# A nanobody against a helical face of ribonuclease H

How can a binder grip a surface that is greasy in one place and charged right beside it? On this ribonuclease H from Hippea, one helix offers nonpolar and aromatic side chains, while a neighboring stretch offers carboxylates and backbone groups that pay a price for leaving water. The starting nanobody meets both with its CDR2 and CDR3 loops.

Target: MIVEVYTDGSCFEKHSIGGWGVYIIFNKKEIKFSGFAECSSSTSMELIAALKALEYLHQYSDEIEEIEFYIDCDYTAKLMKELKSKDKISFRSKTSFRNRKTLMLLAHYAAMFKINWHTVKSHRGIKGNEIADSLAKKAAKLGIERKRGG

Starting nanobody: QVQLQESGGGLVQAGGSLRLSCAASGRTSSIKVVGWFRQAPGKEREFVAAIYWAIGSTKYVDSVKGRFTISRDNSKNTVYLEMNSLKPEDTAVYYCGASNSARIKVRRLERYDYWGQGTQVTVSS

A model of the two together, with the target as the first chain:
Amino acid sequence: MIVEVYTDGSCFEKHSIGGWGVYIIFNKKEIKFSGFAECSSSTSMELIAALKALEYLHQYSDEIEEIEFYIDCDYTAKLMKELKSKDKISFRSKTSFRNRKTLMLLAHYAAMFKINWHTVKSHRGIKGNEIADSLAKKAAKLGIERKRGG
Amino acid sequence: QVQLQESGGGLVQAGGSLRLSCAASGRTSSIKVVGWFRQAPGKEREFVAAIYWAIGSTKYVDSVKGRFTISRDNSKNTVYLEMNSLKPEDTAVYYCGASNSARIKVRRLERYDYWGQGTQVTVSS
Repeated sequence: MIVEVYTDGSCFEKHSIGGWGVYIIFNKKEIKFSGFAECSSSTSMELIAALKALEYLHQYSDEIEEIEFYIDCDYTAKLMKELKSKDKISFRSKTSFRNRKTLMLLAHYAAMFKINWHTVKSHRGIKGNEIADSLAKKAAKLGIERKRGG
Repeated sequence: QVQLQESGGGLVQAGGSLRLSCAASGRTSSIKVVGWFRQAPGKEREFVAAIYWAIGSTKYVDSVKGRFTISRDNSKNTVYLEMNSLKPEDTAVYYCGASNSARIKVRRLERYDYWGQGTQVTVSS
């Protein structure tokens, strides 16, 4: 079975609160979920979004032949393609070192699947990416509201 | 070149418990998945449980969920199958298998590269 995944993450740096959103099309059904977290950058939220998607799909790994994974970050897509071509992870940049725990988990989950990574620029349906973006931003706003004591 | 050795089988009354061990030796760093399978007399070998070595995530056949727990001890290169609330239907030879790939259908016995010799579990009424 081929699964389509759209993820996005955003960080409201002023509040140090971000959101991540996941949109999955699996067996003709739509699956949507999201969360918020403390953040310093959108990159960290984008990586967490990808991890959350693969953690969810792991329970179905025997049923999944292939994942078409759409991500709104050239940096993250490049990192994931690099991990696929190498058995070892290199954390050369400050950003990759800072996210190394998330990247290690992501690499382990990704190794369980046949994944074709796509950036948004190569899209066939912008709607899926817009859904993931909306989920991420809505989750971040809820996180900000709760921080205000609410 | 991975060797697997099961232990911990035996006779037990229905409702009882056993803990099986699967000790790995050789090139153990290449192991990505370990699975337990069982074969009752006159039946084909069937999936019981699997564990992904790196992250410790698990999968179970429905008939053992809530009764059996697969776990690992990386320091001993050993995988355990804790079997509780045992039923006569659990009577079988239990085998552990290992794969060098995390990208396998863990319920399919032909996806496993190495096998142990098996250990007998007998559950009496």

Every structure and binding outcome here is computed, not measured. Numbering runs sequentially along each chain, rather than by an antibody scheme. Mutations are always in the binder, and each step is made on, and compared with, the best design so far.

## CDR3 and the base of CDR2

The first step is R103->Y. This CDR3 arginine lies against target M112, F113 and K114 and hydrogen-bonds to the F113 backbone. In the tyrosine variant, the predicted bond with the target is weaker, and no reliable pose emerges. A stiff ring probably cannot imitate a flexible chain ending in hydrogen-bond donors.

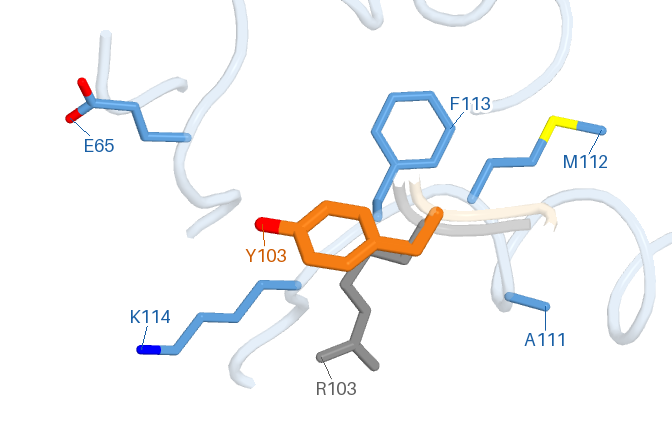
R103->Y near target M112, F113 and K114, with the old side chain gray, the new one orange and target residues blue. In every panel, a dashed line is a polar contact in that particular model; a bond that most other predictions lack is treated as absent in the text.

Next comes S57->V/V106->L/R107->T. Binder S57 touches and hydrogen-bonds to target H58. V106 and R107 make backbone hydrogen bonds to target D62, which R107 also rests against and salt-bridges. Here the mutations lower predicted binding, leaving the pose uncertain. Losing the charge pair is a plausible cause, though this step cannot separate the three changes.

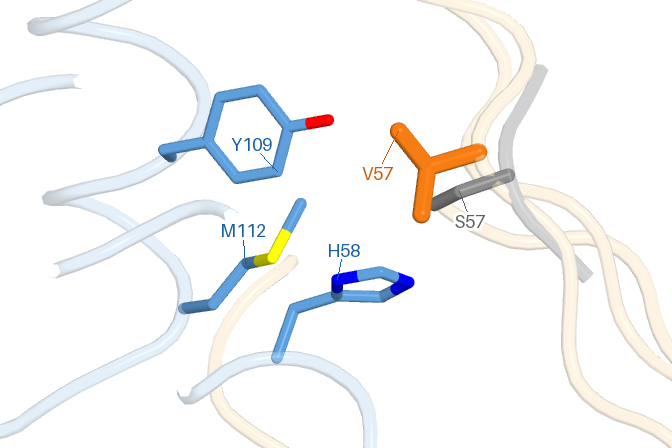
S57->V beside target H58, Y109 and M112.

In K59->Y/I104->V/R107->Y, the binder's K59 starts out against target H58 and Q59, hydrogen-bonded to S61 and the H58 backbone, and salt-bridged to D62. Binder I104 only grazes D62, while R107 pairs with it. When you put these into the binder, predicted affinity falls sharply, with no dependable placement. Stripping positive charge from around the target's D62 likely hurts.

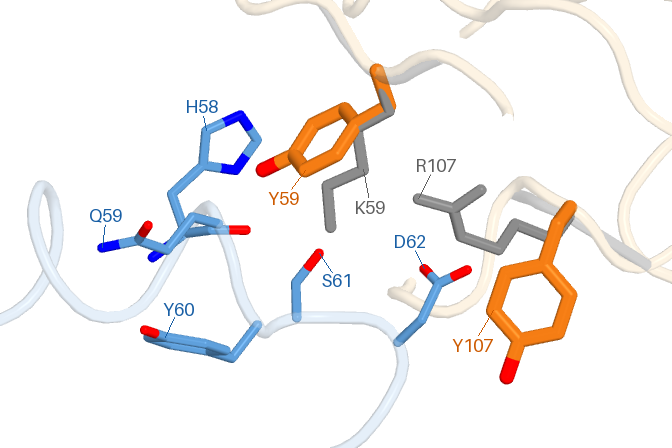
K59->Y and R107->Y near target H58, Q59, S61 and D62, with the variant laid onto the earlier pose.

The step S57->V/V106->L/R111->Q revisits the binder's contacts with target H58 and D62 and changes a CDR3 arginine with no lasting contact. In this variant, the modelled bond is stronger, and all three mutations carry forward.

Binder V57 packs against target H58 and Y109, L106 keeps the backbone bond to D62, and Q111 stays out of contact. Binder K105 gains hydrogen bonds to the target backbone at D62 and I64. Meanwhile binder Y52 loses target H58 and S61, and I55 loses M112. Valine plausibly suits the space by two aromatic rings. The earlier V57/L106 variant lacked R107 and kept R111, so either difference could explain the contrast.

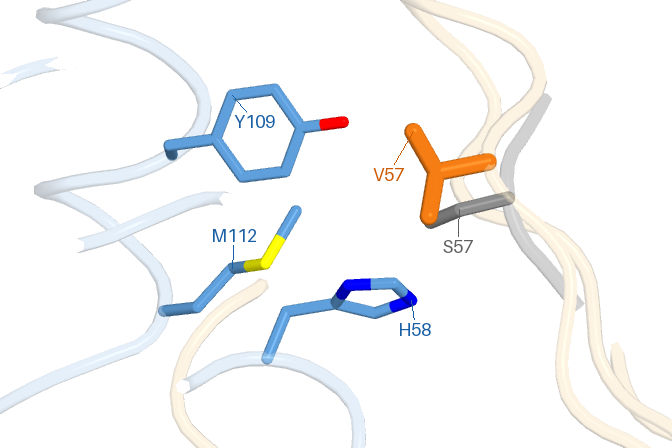
S57->V with target H58, Y109 and M112.

A102->P changes a CDR3 alanine that rests on target A111. Here the mutation raises predicted binding and is kept. The proline touches the same alanine, and binder K105 regains a salt bridge to target E65 that the starting design had. Proline restricts the backbone, so it may hold the loop in a shape that fits.

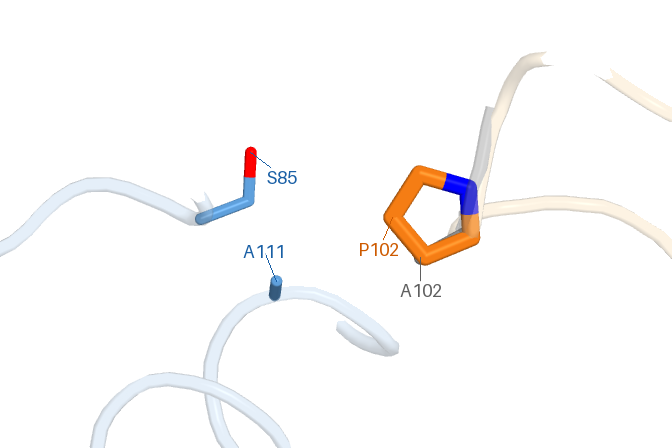
A102->P near target S85 and A111.

## The helical face and its rim

Consider I55->L/V57->M/R103->N. Binder I55 sits on target H108 and Y109, V57 on H58 and Y109, and R103 along M112 to K114. When you put these in, expected affinity drops steeply and the model finds no convincing pose. Asparagine may be too short to reach the target's F113 backbone, and both CDR2 side chains change shape as well.

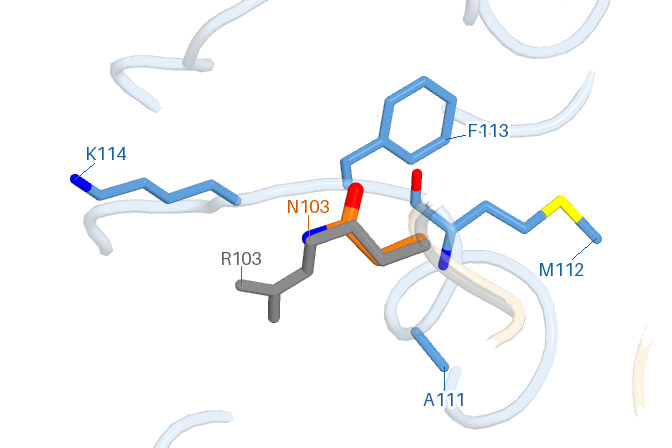
R103->N near target A111, M112, F113 and K114.

I55->Y/R103->E/R107->L alters the binder's contact with target H108 and Y109, its bond to the F113 backbone, and R107, which at this point salt-bridges both D62 and E63. In this variant, the predicted bond is far weaker, and its geometry is unresolved. Removing two arginines and adding a carboxylate probably suits this acidic site poorly.

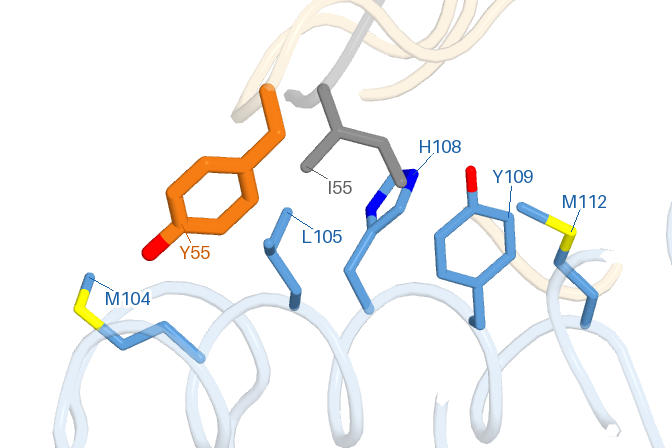
I55->Y beside target L105, H108, Y109 and M112.

K32->D/S99->A/Q111->N changes one CDR1 and two CDR3 residues, none in steady contact with the target. Here the mutations greatly lower computed binding. Binder D32 forms a salt bridge with target K86, A99 and N111 remain uninvolved, and binder A54 loses its contact with target H108. The contacts do not explain so large a drop, but they show that a new salt bridge guarantees nothing.

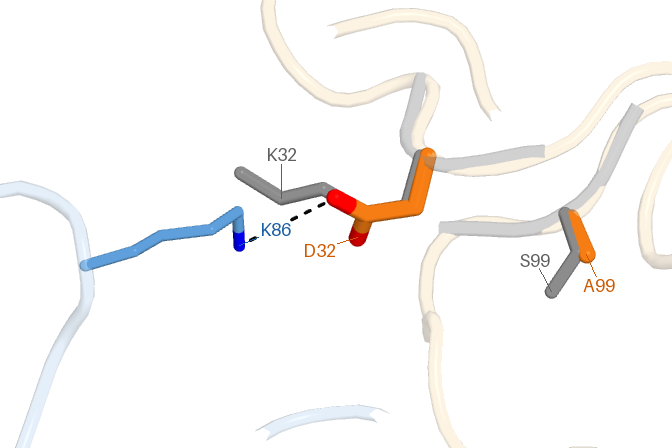
K32->D and S99->A, with target K86.

In A54->S/I55->Y/L106->I, binder A54 begins against target H108, I55 against H108 and Y109, and L106 bonded through its backbone to D62. When you make these changes, predicted affinity falls a long way, without a trustworthy pose. Both Y55 variants fare badly, so the ring may crowd the helix, although it is never tested alone.

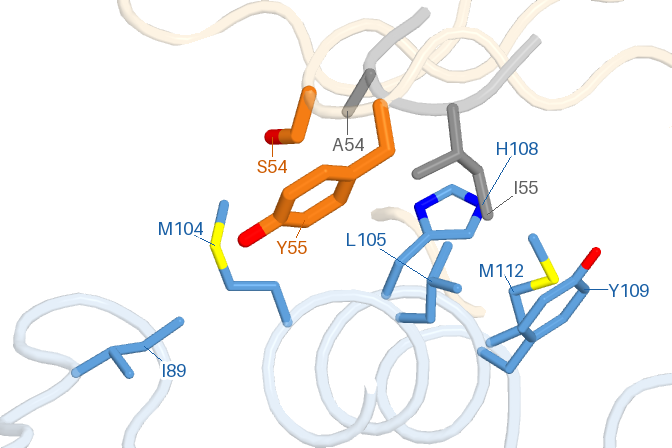
I55->Y and A54->S near target L105, H108 and Y109.

## Around target S61, D62 and M112

Y52->F/I55->L/I104->P changes the binder tyrosine resting on target M112, the isoleucine on H108 and Y109, and a residue that just brushes D62. In this variant, the modelled bond is much weaker, and no pose is well supported. Leucine branches farther out than isoleucine and may fit poorly, or the added proline may distort CDR3.

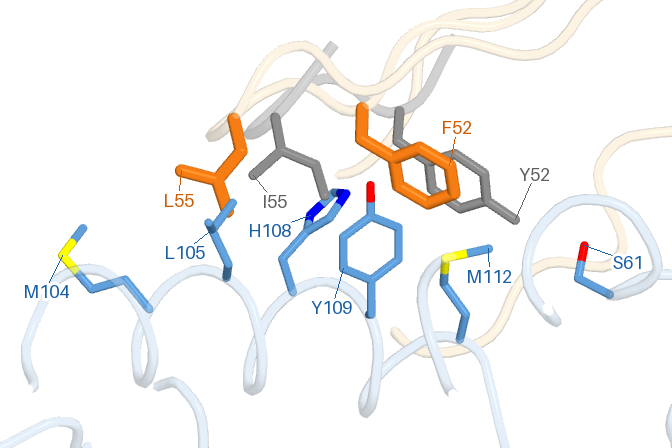
I55->L and Y52->F near target S61, H108, Y109 and M112.

Y52->R/I55->L/T58->L again changes the binder residues on target M112 and on H108 and Y109, along with a threonine that scarcely meets target H58. Here the mutations lower predicted binding heavily, with no settled pose. Leucine at binder position 55 recurs in poorly performing variants, making it a suspect, though always in company.

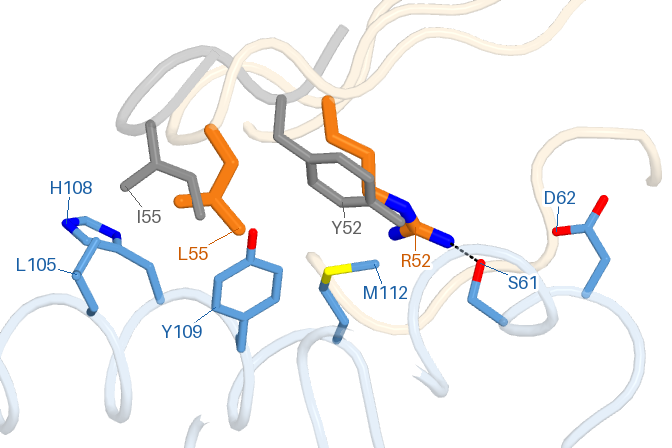
I55->L and Y52->R near target S61, H108, Y109 and M112.

K59->H replaces the binder lysine that now hydrogen-bonds to the backbone of target Q59 and salt-bridges D62. When you put histidine there, expected affinity plunges and the placement becomes unreliable. This single mutation isolates the position. Histidine is shorter and mostly uncharged, so it probably lacks the reach and charge that lysine supplies.

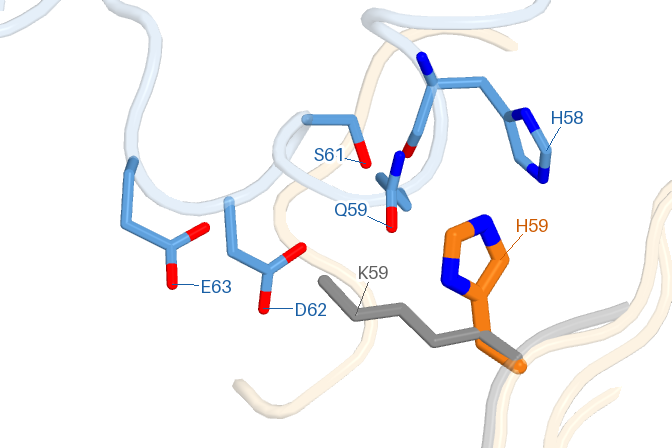
K59->H near target Q59, S61 and D62, with the variant laid onto the earlier pose.

Y52->V/P102->F/L106->D replaces binder residues touching target M112, A111 and D62, respectively. In this variant, the predicted bond is far weaker, and no credible complex forms. An aspartate may repel the target's D62, while phenylalanine gives up the proline's restraint on the loop.

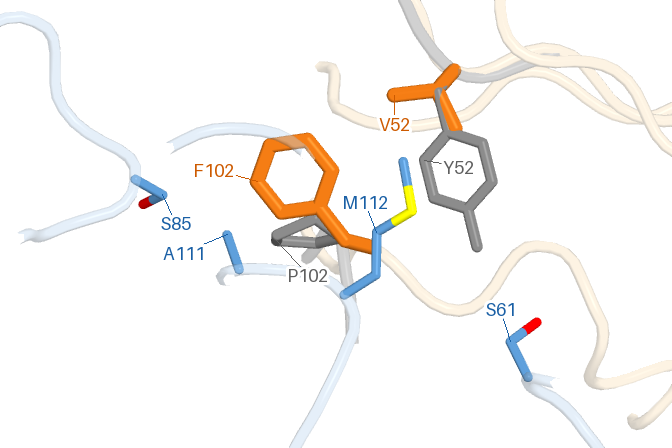
P102->F and Y52->V near target S61, A111 and M112, with the variant laid onto the earlier pose.

Y52->L/R103->I/L106->F changes the binder's contact with target M112, the arginine bonded to the F113 backbone, and the leucine bonded to D62. Here the mutations sharply lower modelled binding and leave the pose in doubt. Isoleucine's side chain cannot donate a hydrogen bond, a likely contributor given that every variant lacking binder R103 does worse.

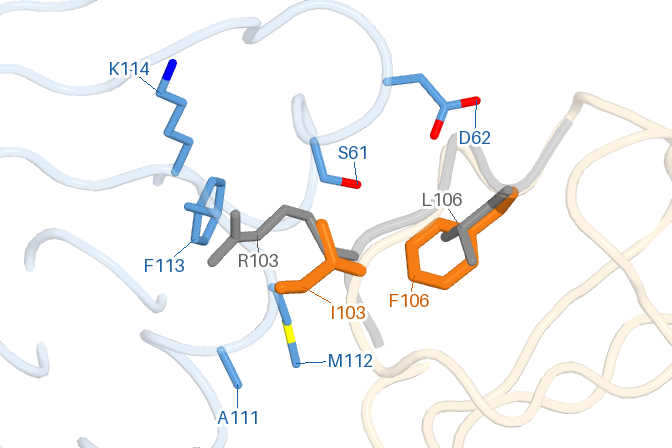
R103->I and L106->F near target D62, M112, F113 and K114, with the variant laid onto the earlier pose.

## CDR2 and its neighboring loops

S29->F/Y52->R/I55->V combines a CDR1 serine that has no stable contact with the binder residues on target M112 and on H108 and Y109. When you put these in, predicted affinity rises, and all three are retained.

Binder R52 still packs on target M112 and adds a hydrogen bond to S61. V55 keeps H108 and Y109, and F29 makes no lasting contact. Binder K59 loses its salt bridge to target D62, so that pairing is evidently not all the lysine offers, and K105 loses its bond to the I64 backbone. R52 also appeared in a much weaker variant with L55 and L58, so context matters. Valine branches at the beta carbon like isoleucine, which may preserve the fit, but no one mutation can be credited.

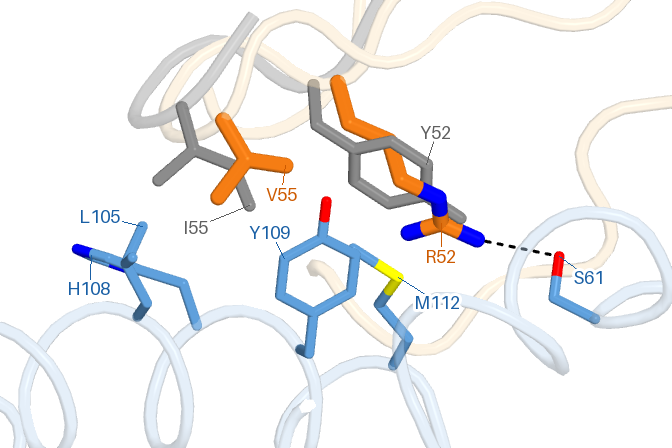
I55->V and Y52->R near target S61, H108, Y109 and M112.

W53->L/A54->M/R107->T changes a binder tryptophan with no steady contact, the alanine on target H108, and the arginine held to D62 by a backbone bond and a salt bridge. In this variant, the computed bond with the target is much weaker.

Binder L53 stays out of contact and M54 still touches target H108. T107 keeps the backbone bond but trades the salt bridge for a hydrogen bond to D62. Binder K105 regains the target's I64 backbone, while K59 loses that of Q59. A neutral hydroxyl may be a poor substitute for the charge, though the CDR2 changes could also contribute.

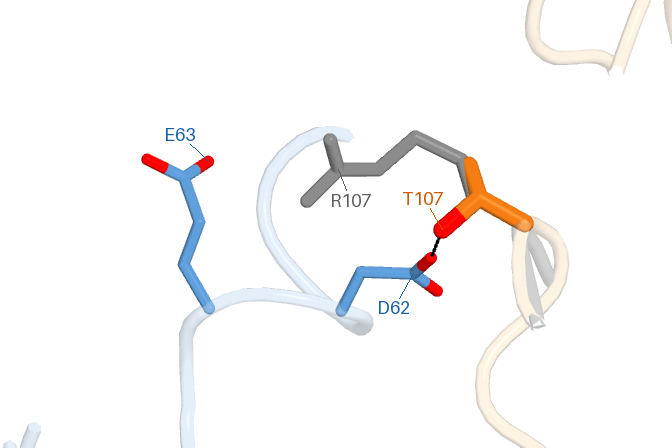
R107->T beside target D62 and E63.

## What this target wants

The best design overall carries S29->F/Y52->R/I55->V/S57->V/A102->P/V106->L/R111->Q. Its predicted binding is far better than the starting nanobody's, and its modelled interface is moderately confident.

Final nanobody: QVQLQESGGGLVQAGGSLRLSCAASGRTFSIKVVGWFRQAPGKEREFVAAIRWAVGVTKYVDSVKGRFTISRDNSKNTVYLEMNSLKPEDTAVYYCGASNSPRIKLRRLEQYDYWGQGTQVTVSS

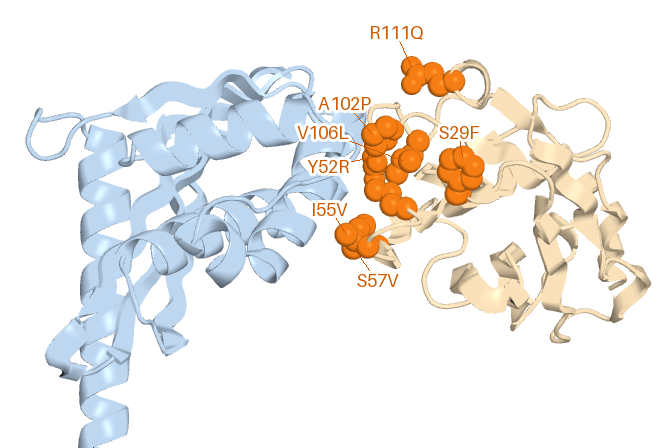
The final complex, with the target pale blue, the binder pale orange and side chains that differ from the start as orange spheres.

Against target H58, H108 and Y109, the predictions favor compact nonpolar side chains: binder A54, V55 and V57. Proline at binder position 102, on target A111, is the one gain traced to a single mutation.

Around that patch they favor long, positively charged side chains. Binder R52 spans target S61 and M112, K59 reaches the Q59 backbone, and R103 lies along M112 to K114 while bonding to the F113 backbone. Binder K105 and R107 pair with target E65 and D62, and the backbones of L106 and R107 also hold D62.

The clearest predicted penalties come from replacing binder R103 with tyrosine or K59 with histidine. Evidence from combined mutations also argues against losing R107, placing leucine or tyrosine at binder position 55, and bringing acidic side chains toward the target's carboxylates.